The target is the mitochondrial NADH-ubiquinone oxidoreductase 24 kDa subunit homolog C11E3.12 from Schizosaccharomyces pombe.

Target sequence: MKPIRFFKPENLQLAKAILARYPLRFQSAALVPLLDLAQRQHGTWIPPTAMYEIASLAGVSIDYVHSLILAYPNDFFWRPKKPRVRICNSWMCQQAAEEQGNSNWDSQCRSVATKYGFDVENTGCLGNCFQGPAMWINDKIYGVNTKEKLVDIMEALTQKKN

Starting nanobody, numbered sequentially along the chain: EVQLVESGGGLVQPGGSLRLSCAASGFTFSDYAMGWFRQAPGQEREFVALITWSGGNTDYEDSAKGRFTISRDNAKNTVYLQMNSLKPEDTGVYFCAASWGIMWDSRGYEWWGQGTQVTVSS

A model of the two together, with the target as the first chain:
Amino acid sequence: MKPIRFFKPENLQLAKAILARYPLRFQSAALVPLLDLAQRQHGTWIPPTAMYEIASLAGVSIDYVHSLILAYPNDFFWRPKKPRVRICNSWMCQQAAEEQGNSNWDSQCRSVATKYGFDVENTGCLGNCFQGPAMWINDKIYGVNTKEKLVDIMEALTQKKN
Amino acid sequence: EVQLVESGGGLVQPGGSLRLSCAASGFTFSDYAMGWFRQAPGQEREFVALITWSGGNTDYEDSAKGRFTISRDNAKNTVYLQMNSLKPEDTGVYFCAASWGIMWDSRGYEWWGQGTQVTVSS
Repeated sequence: MKPIRFFKPENLQLAKAILARYPLRFQSAALVPLLDLAQRQHGTWIPPTAMYEIASLAGVSIDYVHSLILAYPNDFFWRPKKPRVRICNSWMCQQAAEEQGNSNWDSQCRSVATKYGFDVENTGCLGNCFQGPAMWINDKIYGVNTKEKLVDIMEALTQKKN
Repeated sequence: EVQLVESGGGLVQPGGSLRLSCAASGFTFSDYAMGWFRQAPGQEREFVALITWSGGNTDYEDSAKGRFTISRDNAKNTVYLQMNSLKPEDTGVYFCAASWGIMWDSRGYEWWGQGTQVTVSS
């Protein structure tokens, strides 16, 4: 089987040092630190290439690595965090949209966000309704009052153009 | 152009000793774990020994423990298998192999030598 290369050189040396702390038949004890290292290198989740290299370095099955990731669902993620938009549907944000002449604002936001691959939800007041309309994009609050501004934000967050 | 070239095989009587060498080229030797495998006619390649990247950890199949010693010299790009107290059941073709990680299964080794014959017979 061809080795799969994921770790940058400095992290590969750290991975081997972690493995060296354990007896060869107990390399599975090193998997949690290795998974943490891989997720830190990749950002927010552990891609399949990292899972394969960890399995190769530690001498364990890929299925075992995957099952360990699933056993720690609050710490390890095996796919990109799903992007999400939460649109404030409080009375104050609805009033703000109407005062701006945009009574179909919710529909426009859903159309744009869905096009960029975001899950869209409604939510109650986000604490920023006086500057509305408000929305929560990937856990940050935005005041967004034009389609163009929303597109600009979505392009910046996804690095896509539509 | 990766090459692994074994040497040191031959005919020896039971109780004798052999030292196998495997000279490596074409890759960064110290980045790879190394293994020795043995194959008798009509059988699959069997794990004999492995050694980690720096040489700090080794493992052996059960019958080799206490008789065989794997070692490596990263400055010479060479891995060795010292075989003592040889038995007829040690007879076979011995292969040197390289793996990115720790691996006991022959299917997980990326590069292989051509093998060297070891025959233990009175």

Every structure and every shift in binding described here is computed, not measured.

What happens when the nanobody's tryptophan 53 changes to aspartate in CDR2 and methionine 103 to threonine in CDR3? Predicted affinity decreases, and the start remains the working design. Both changes replace a large nonpolar side chain with a smaller polar one, but neither design can be placed reliably on the target, so contacts cannot explain the result.

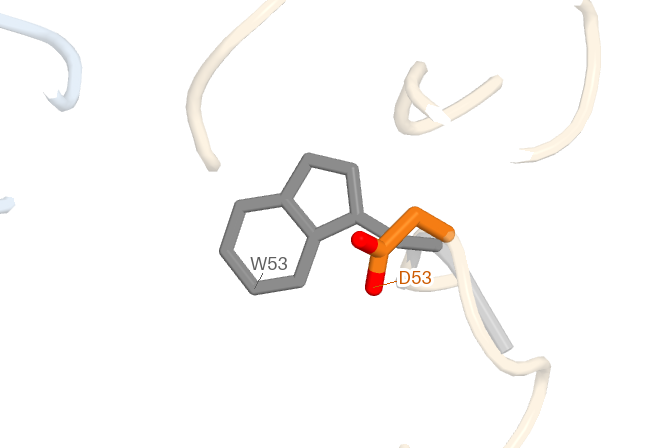
Tryptophan 53 to aspartate, with the old binder overlaid on the new pose; close-ups show old side chains in gray, new ones in orange and any target residues in blue. Each close-up shows one of several predicted models, with close polar atoms joined by dashes; the text follows the consensus of the predictions, so the two can differ.

How does a variant fare with two CDR3 changes, isoleucine 102 to leucine and methionine 103 to arginine? Predicted affinity probably decreases, so neither is kept. One change moves a branch point and the other adds a positive charge. Without a dependable model of either complex, the cause stays open.

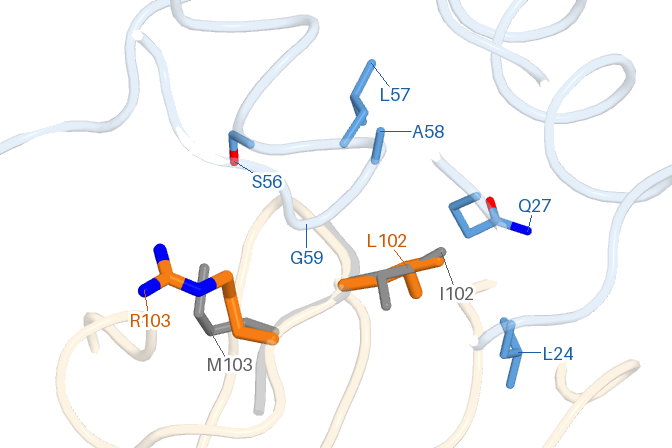
Isoleucine 102 to leucine and methionine 103 to arginine, with target Leu24, Gln27 and Ser56 through Gly59.

What about methionine 103 to tryptophan with glutamate 110 to asparagine, also in CDR3? Predicted affinity increases greatly, and this becomes the working design. The previously uncertain complex now has a defined arrangement. The binder's Trp103 lies against target Ser56, Gly59 and Val60, where a helix gives way to a loop, and hydrogen bonds to the Ser56 backbone. An indole suits such a spot, offering both a broad face and an NH donor. The binder's Asn110 hydrogen bonds to the backbone of target Met1 through both its side chain and its own backbone. Either change, or both, could account for the gain.

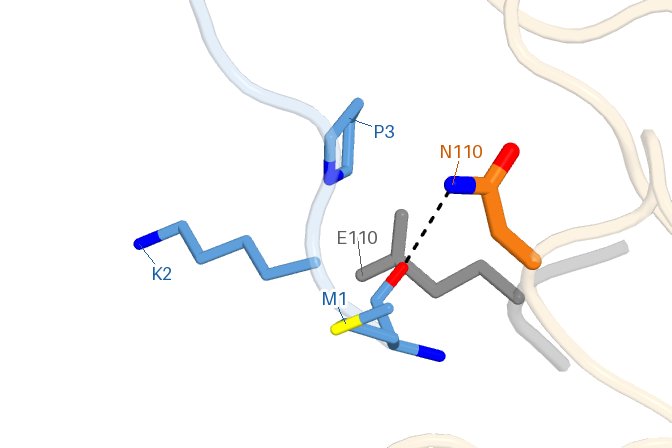
Glutamate 110 to asparagine, with target Met1, Lys2 and Pro3.

What is the effect of changing CDR3's glycine 101 to serine? Predicted affinity decreases sharply, and glycine stays. The binder's Gly101 just grazes the helical target residues Ser56 and Leu57, whereas the serine variant has no reliable placement. There may be little room for a side chain, or the loop may need a backbone shape that glycine adopts most easily.

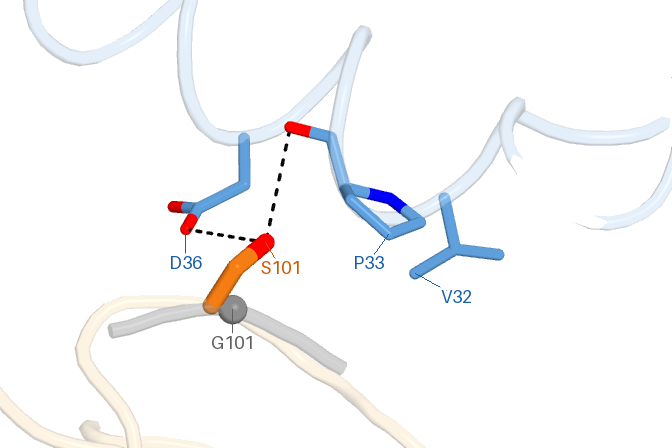
Glycine 101 to serine, with the old binder overlaid on the new pose and target Val32, Pro33 and Asp36 drawn.

How does the design respond to changing tryptophan 53 to methionine? There is a large decrease in predicted affinity, so the change is dropped. In CDR2, Trp53 rests against Lys16 on a target helix, and with methionine the binding arrangement becomes uncertain. A flat aromatic ring plausibly covers the long lysine side chain better than a thin, flexible one can.

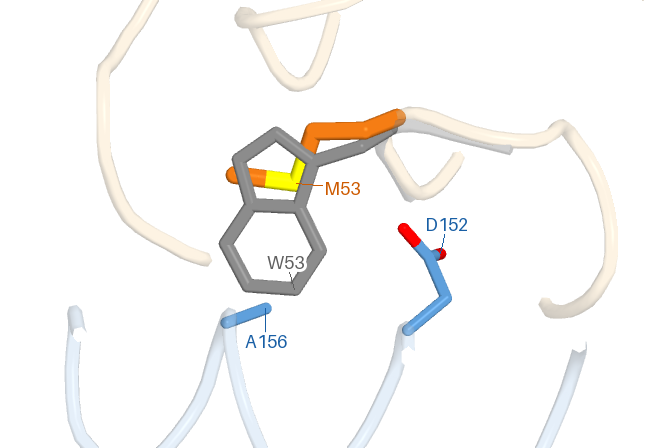
Tryptophan 53 to methionine, with the old binder overlaid on the new pose and target Asp152 and Ala156 drawn.

Back in CDR3, what does glycine 101 to asparagine do? Predicted affinity decreases steeply, and the working design stands. Glycine's light contact with target Ser56 and Leu57 again gives way to an unresolved complex. Two polar side chains of different sizes fare alike, which suggests that glycine's compactness or flexibility is what matters.

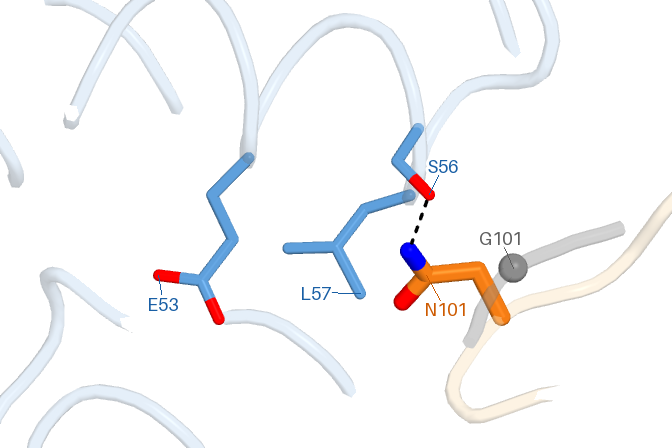
Glycine 101 to asparagine, with target Glu53, Ser56 and Leu57.

What follows from changing aspartate 59 to serine in CDR2? Predicted affinity decreases greatly, so aspartate is retained. The binder's Asp59 forms a salt bridge with Arg25 in a target loop. Serine is shorter and uncharged, and the variant settles into no clear position, probably because that charge pairing is lost.

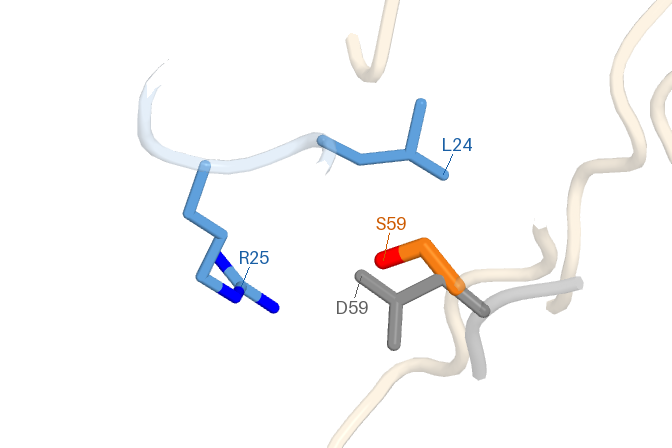
Aspartate 59 to serine, with target Leu24 and Arg25.

In CDR1, how does changing tyrosine 32 to phenylalanine turn out? It brings a large decrease in predicted affinity and is set aside. The binder's Tyr32 sits against target Pro3, while the variant cannot be positioned with confidence. Phenylalanine keeps the ring and lacks only the hydroxyl, so this packing contact does not explain the loss.

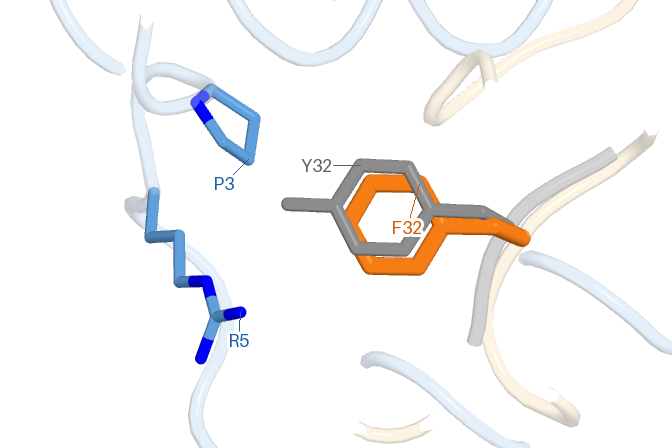
Tyrosine 32 to phenylalanine, with target Pro3 and Arg5.

What comes of changing asparagine 57 to alanine in CDR2? Predicted affinity increases, and Ala57 joins Trp103 and Asn110 in the working design. Both the old and new residues touch Leu24 in a target loop. The partner is the same, but a methyl group may suit its nonpolar surface better than an amide that prefers water or a hydrogen bond.

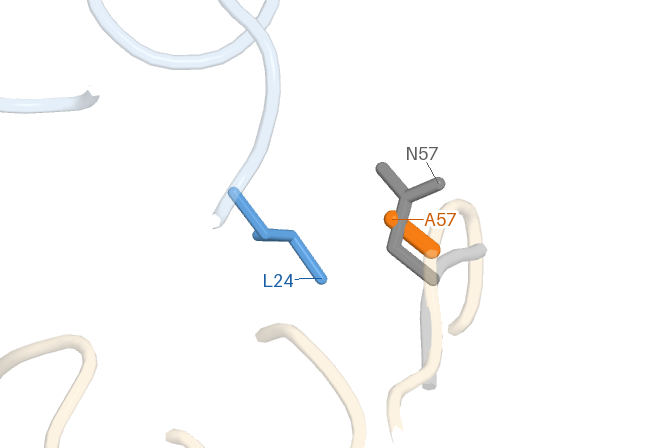
Asparagine 57 to alanine, with target Leu24.

How do isoleucine 102 to phenylalanine and tryptophan 111 to phenylalanine behave together in CDR3? Predicted affinity decreases by a wide margin, and neither is adopted. The binder's Ile102 leans on target Leu24 and shares a backbone hydrogen bond with target Leu57, while its Trp111 covers target Met1 and Lys2. The variant yields no trustworthy arrangement. A rigid ring might crowd position 102, or the smaller ring might serve position 111 poorly, but the two effects cannot be separated.

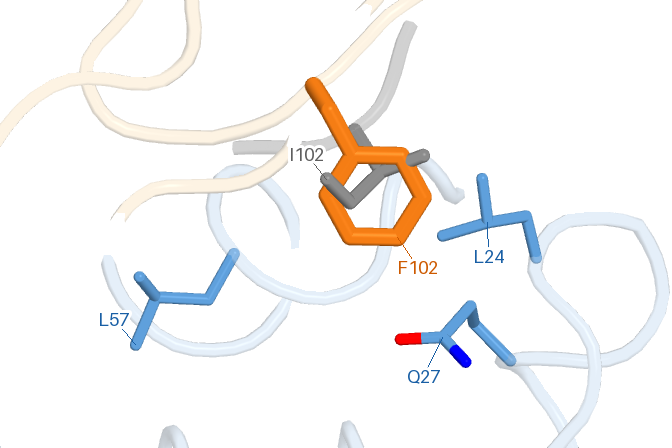
Isoleucine 102 to phenylalanine, with target Leu24, Gln27 and Leu57.

What if asparagine 110 changes to tryptophan and its CDR3 neighbor tryptophan 111 to histidine? A large decrease in predicted affinity leaves the working design as it is. The old residues both hold the target's N-terminus, Asn110 by hydrogen bonds to Met1 and Trp111 by packing against Met1 and Lys2. The new complex is ill defined, perhaps because both holds are disturbed at once.

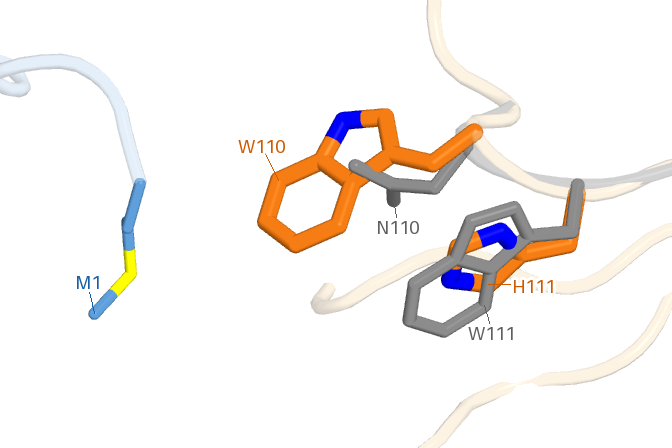
Asparagine 110 to tryptophan and tryptophan 111 to histidine, with the old binder overlaid on the new pose and target Met1 drawn.

Where does isoleucine 102 to leucine lead when paired with tryptophan 111 to tyrosine? Predicted affinity increases, and both changes enter the working design. The binder's Leu102 keeps the backbone hydrogen bond with target Leu57, but its side chain meets target Gln27 where isoleucine met Leu24. The binder's Tyr111 only brushes target Met1, Lys2 and Pro3, a lighter contact than tryptophan made. Leucine's branching may fit this surface better, although no variant isolates either change.

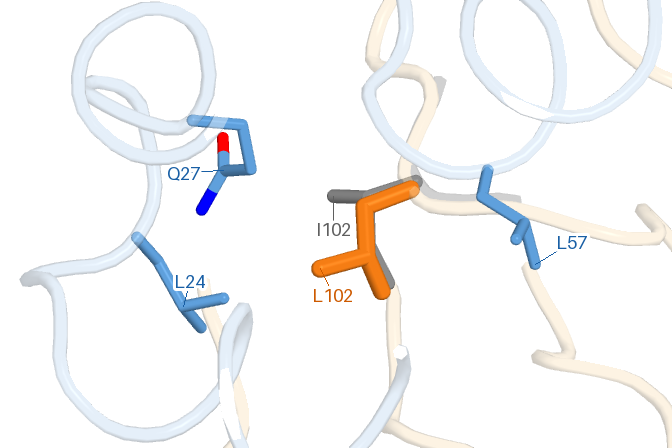
Isoleucine 102 to leucine, with target Leu24, Gln27 and Leu57.

What does asparagine 110 to tryptophan do on its own? Predicted affinity decreases, so asparagine remains. The new ring lies against target Met1, Pro3 and Ser56, and the binder's Tyr111 gains a hydrogen bond to the Met1 backbone. However, position 110 loses its own hydrogen bonds to that backbone. The added contacts apparently do not make up for a well-matched polar pairing.

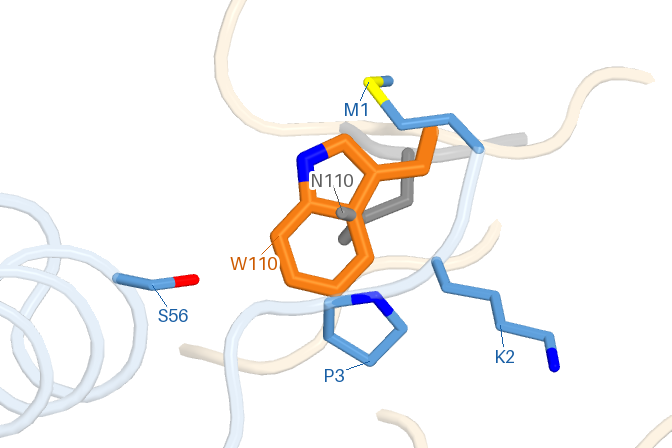
Asparagine 110 to tryptophan, with target Met1, Lys2, Pro3 and Ser56.

How does a variant combining leucine 102 to glycine and asparagine 110 to valine compare? Predicted affinity decreases greatly, and both changes are discarded. Glycine has no side chain to set against target Gln27 and may loosen the backbone that pairs with target Leu57. Valine's side chain cannot hydrogen bond to target Met1. Either loss could underlie the absence of a clear binding mode.

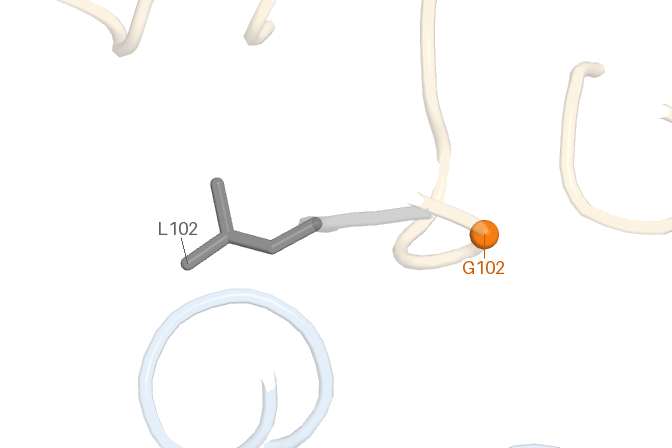
Leucine 102 to glycine, with the old binder overlaid on the new pose.

The best design overall carries Ala57, Leu102, Trp103, Asn110 and Tyr111. Its interface is confidently modelled, and its predicted affinity is far above that of the start.

Final sequence: EVQLVESGGGLVQPGGSLRLSCAASGFTFSDYAMGWFRQAPGQEREFVALITWSGGATDYEDSAKGRFTISRDNAKNTVYLQMNSLKPEDTGVYFCAASWGLWWDSRGYNYWGQGTQVTVSS

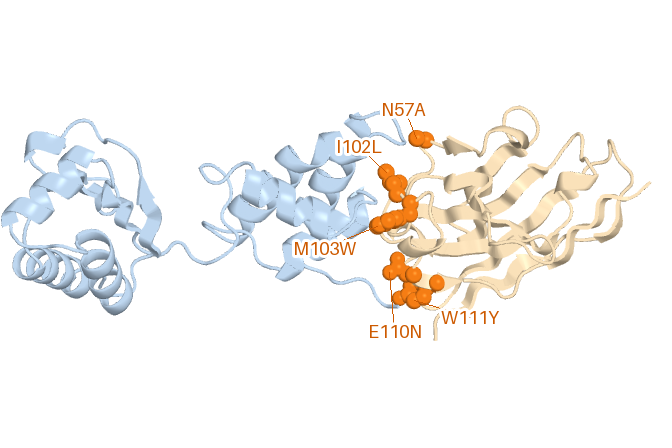
The final complex, with the target in pale blue, the binder in pale orange and side chains that differ from the start as orange spheres.

Against this target, the predictions favor an aromatic-rich CDR3 that also hydrogen bonds to the target's backbone. The binder's Trp103 sits at target Ser56, Gly59 and Val60, its aliphatic Leu102 meets target Gln27 and Leu57, and its small polar Asn110 pairs with target Met1. Two binder tryptophans that are never varied also carry the interface: Trp100 contacts target Pro3, Arg5, Leu12 and Leu57 and hydrogen bonds to Glu53, while Trp104 covers target Leu24, Arg25 and Gln27.

Outside CDR3, the models favor tyrosine at binder position 32 against target Pro3, tryptophan at 53 against Lys16, a small nonpolar residue at 57 against Leu24 and an acid at 59 opposite Arg25. The binder's Asp31 adds a backbone hydrogen bond to target Lys16.

The predictions argue against adding a side chain at binder position 101, removing the hydroxyl at 32, the ring at 53 or the charge at 59, and trading the hydrogen bonds at 110 for bulk. The preferences for Leu102, Trp103 and Tyr111 are less certain individually, since each rests on paired changes.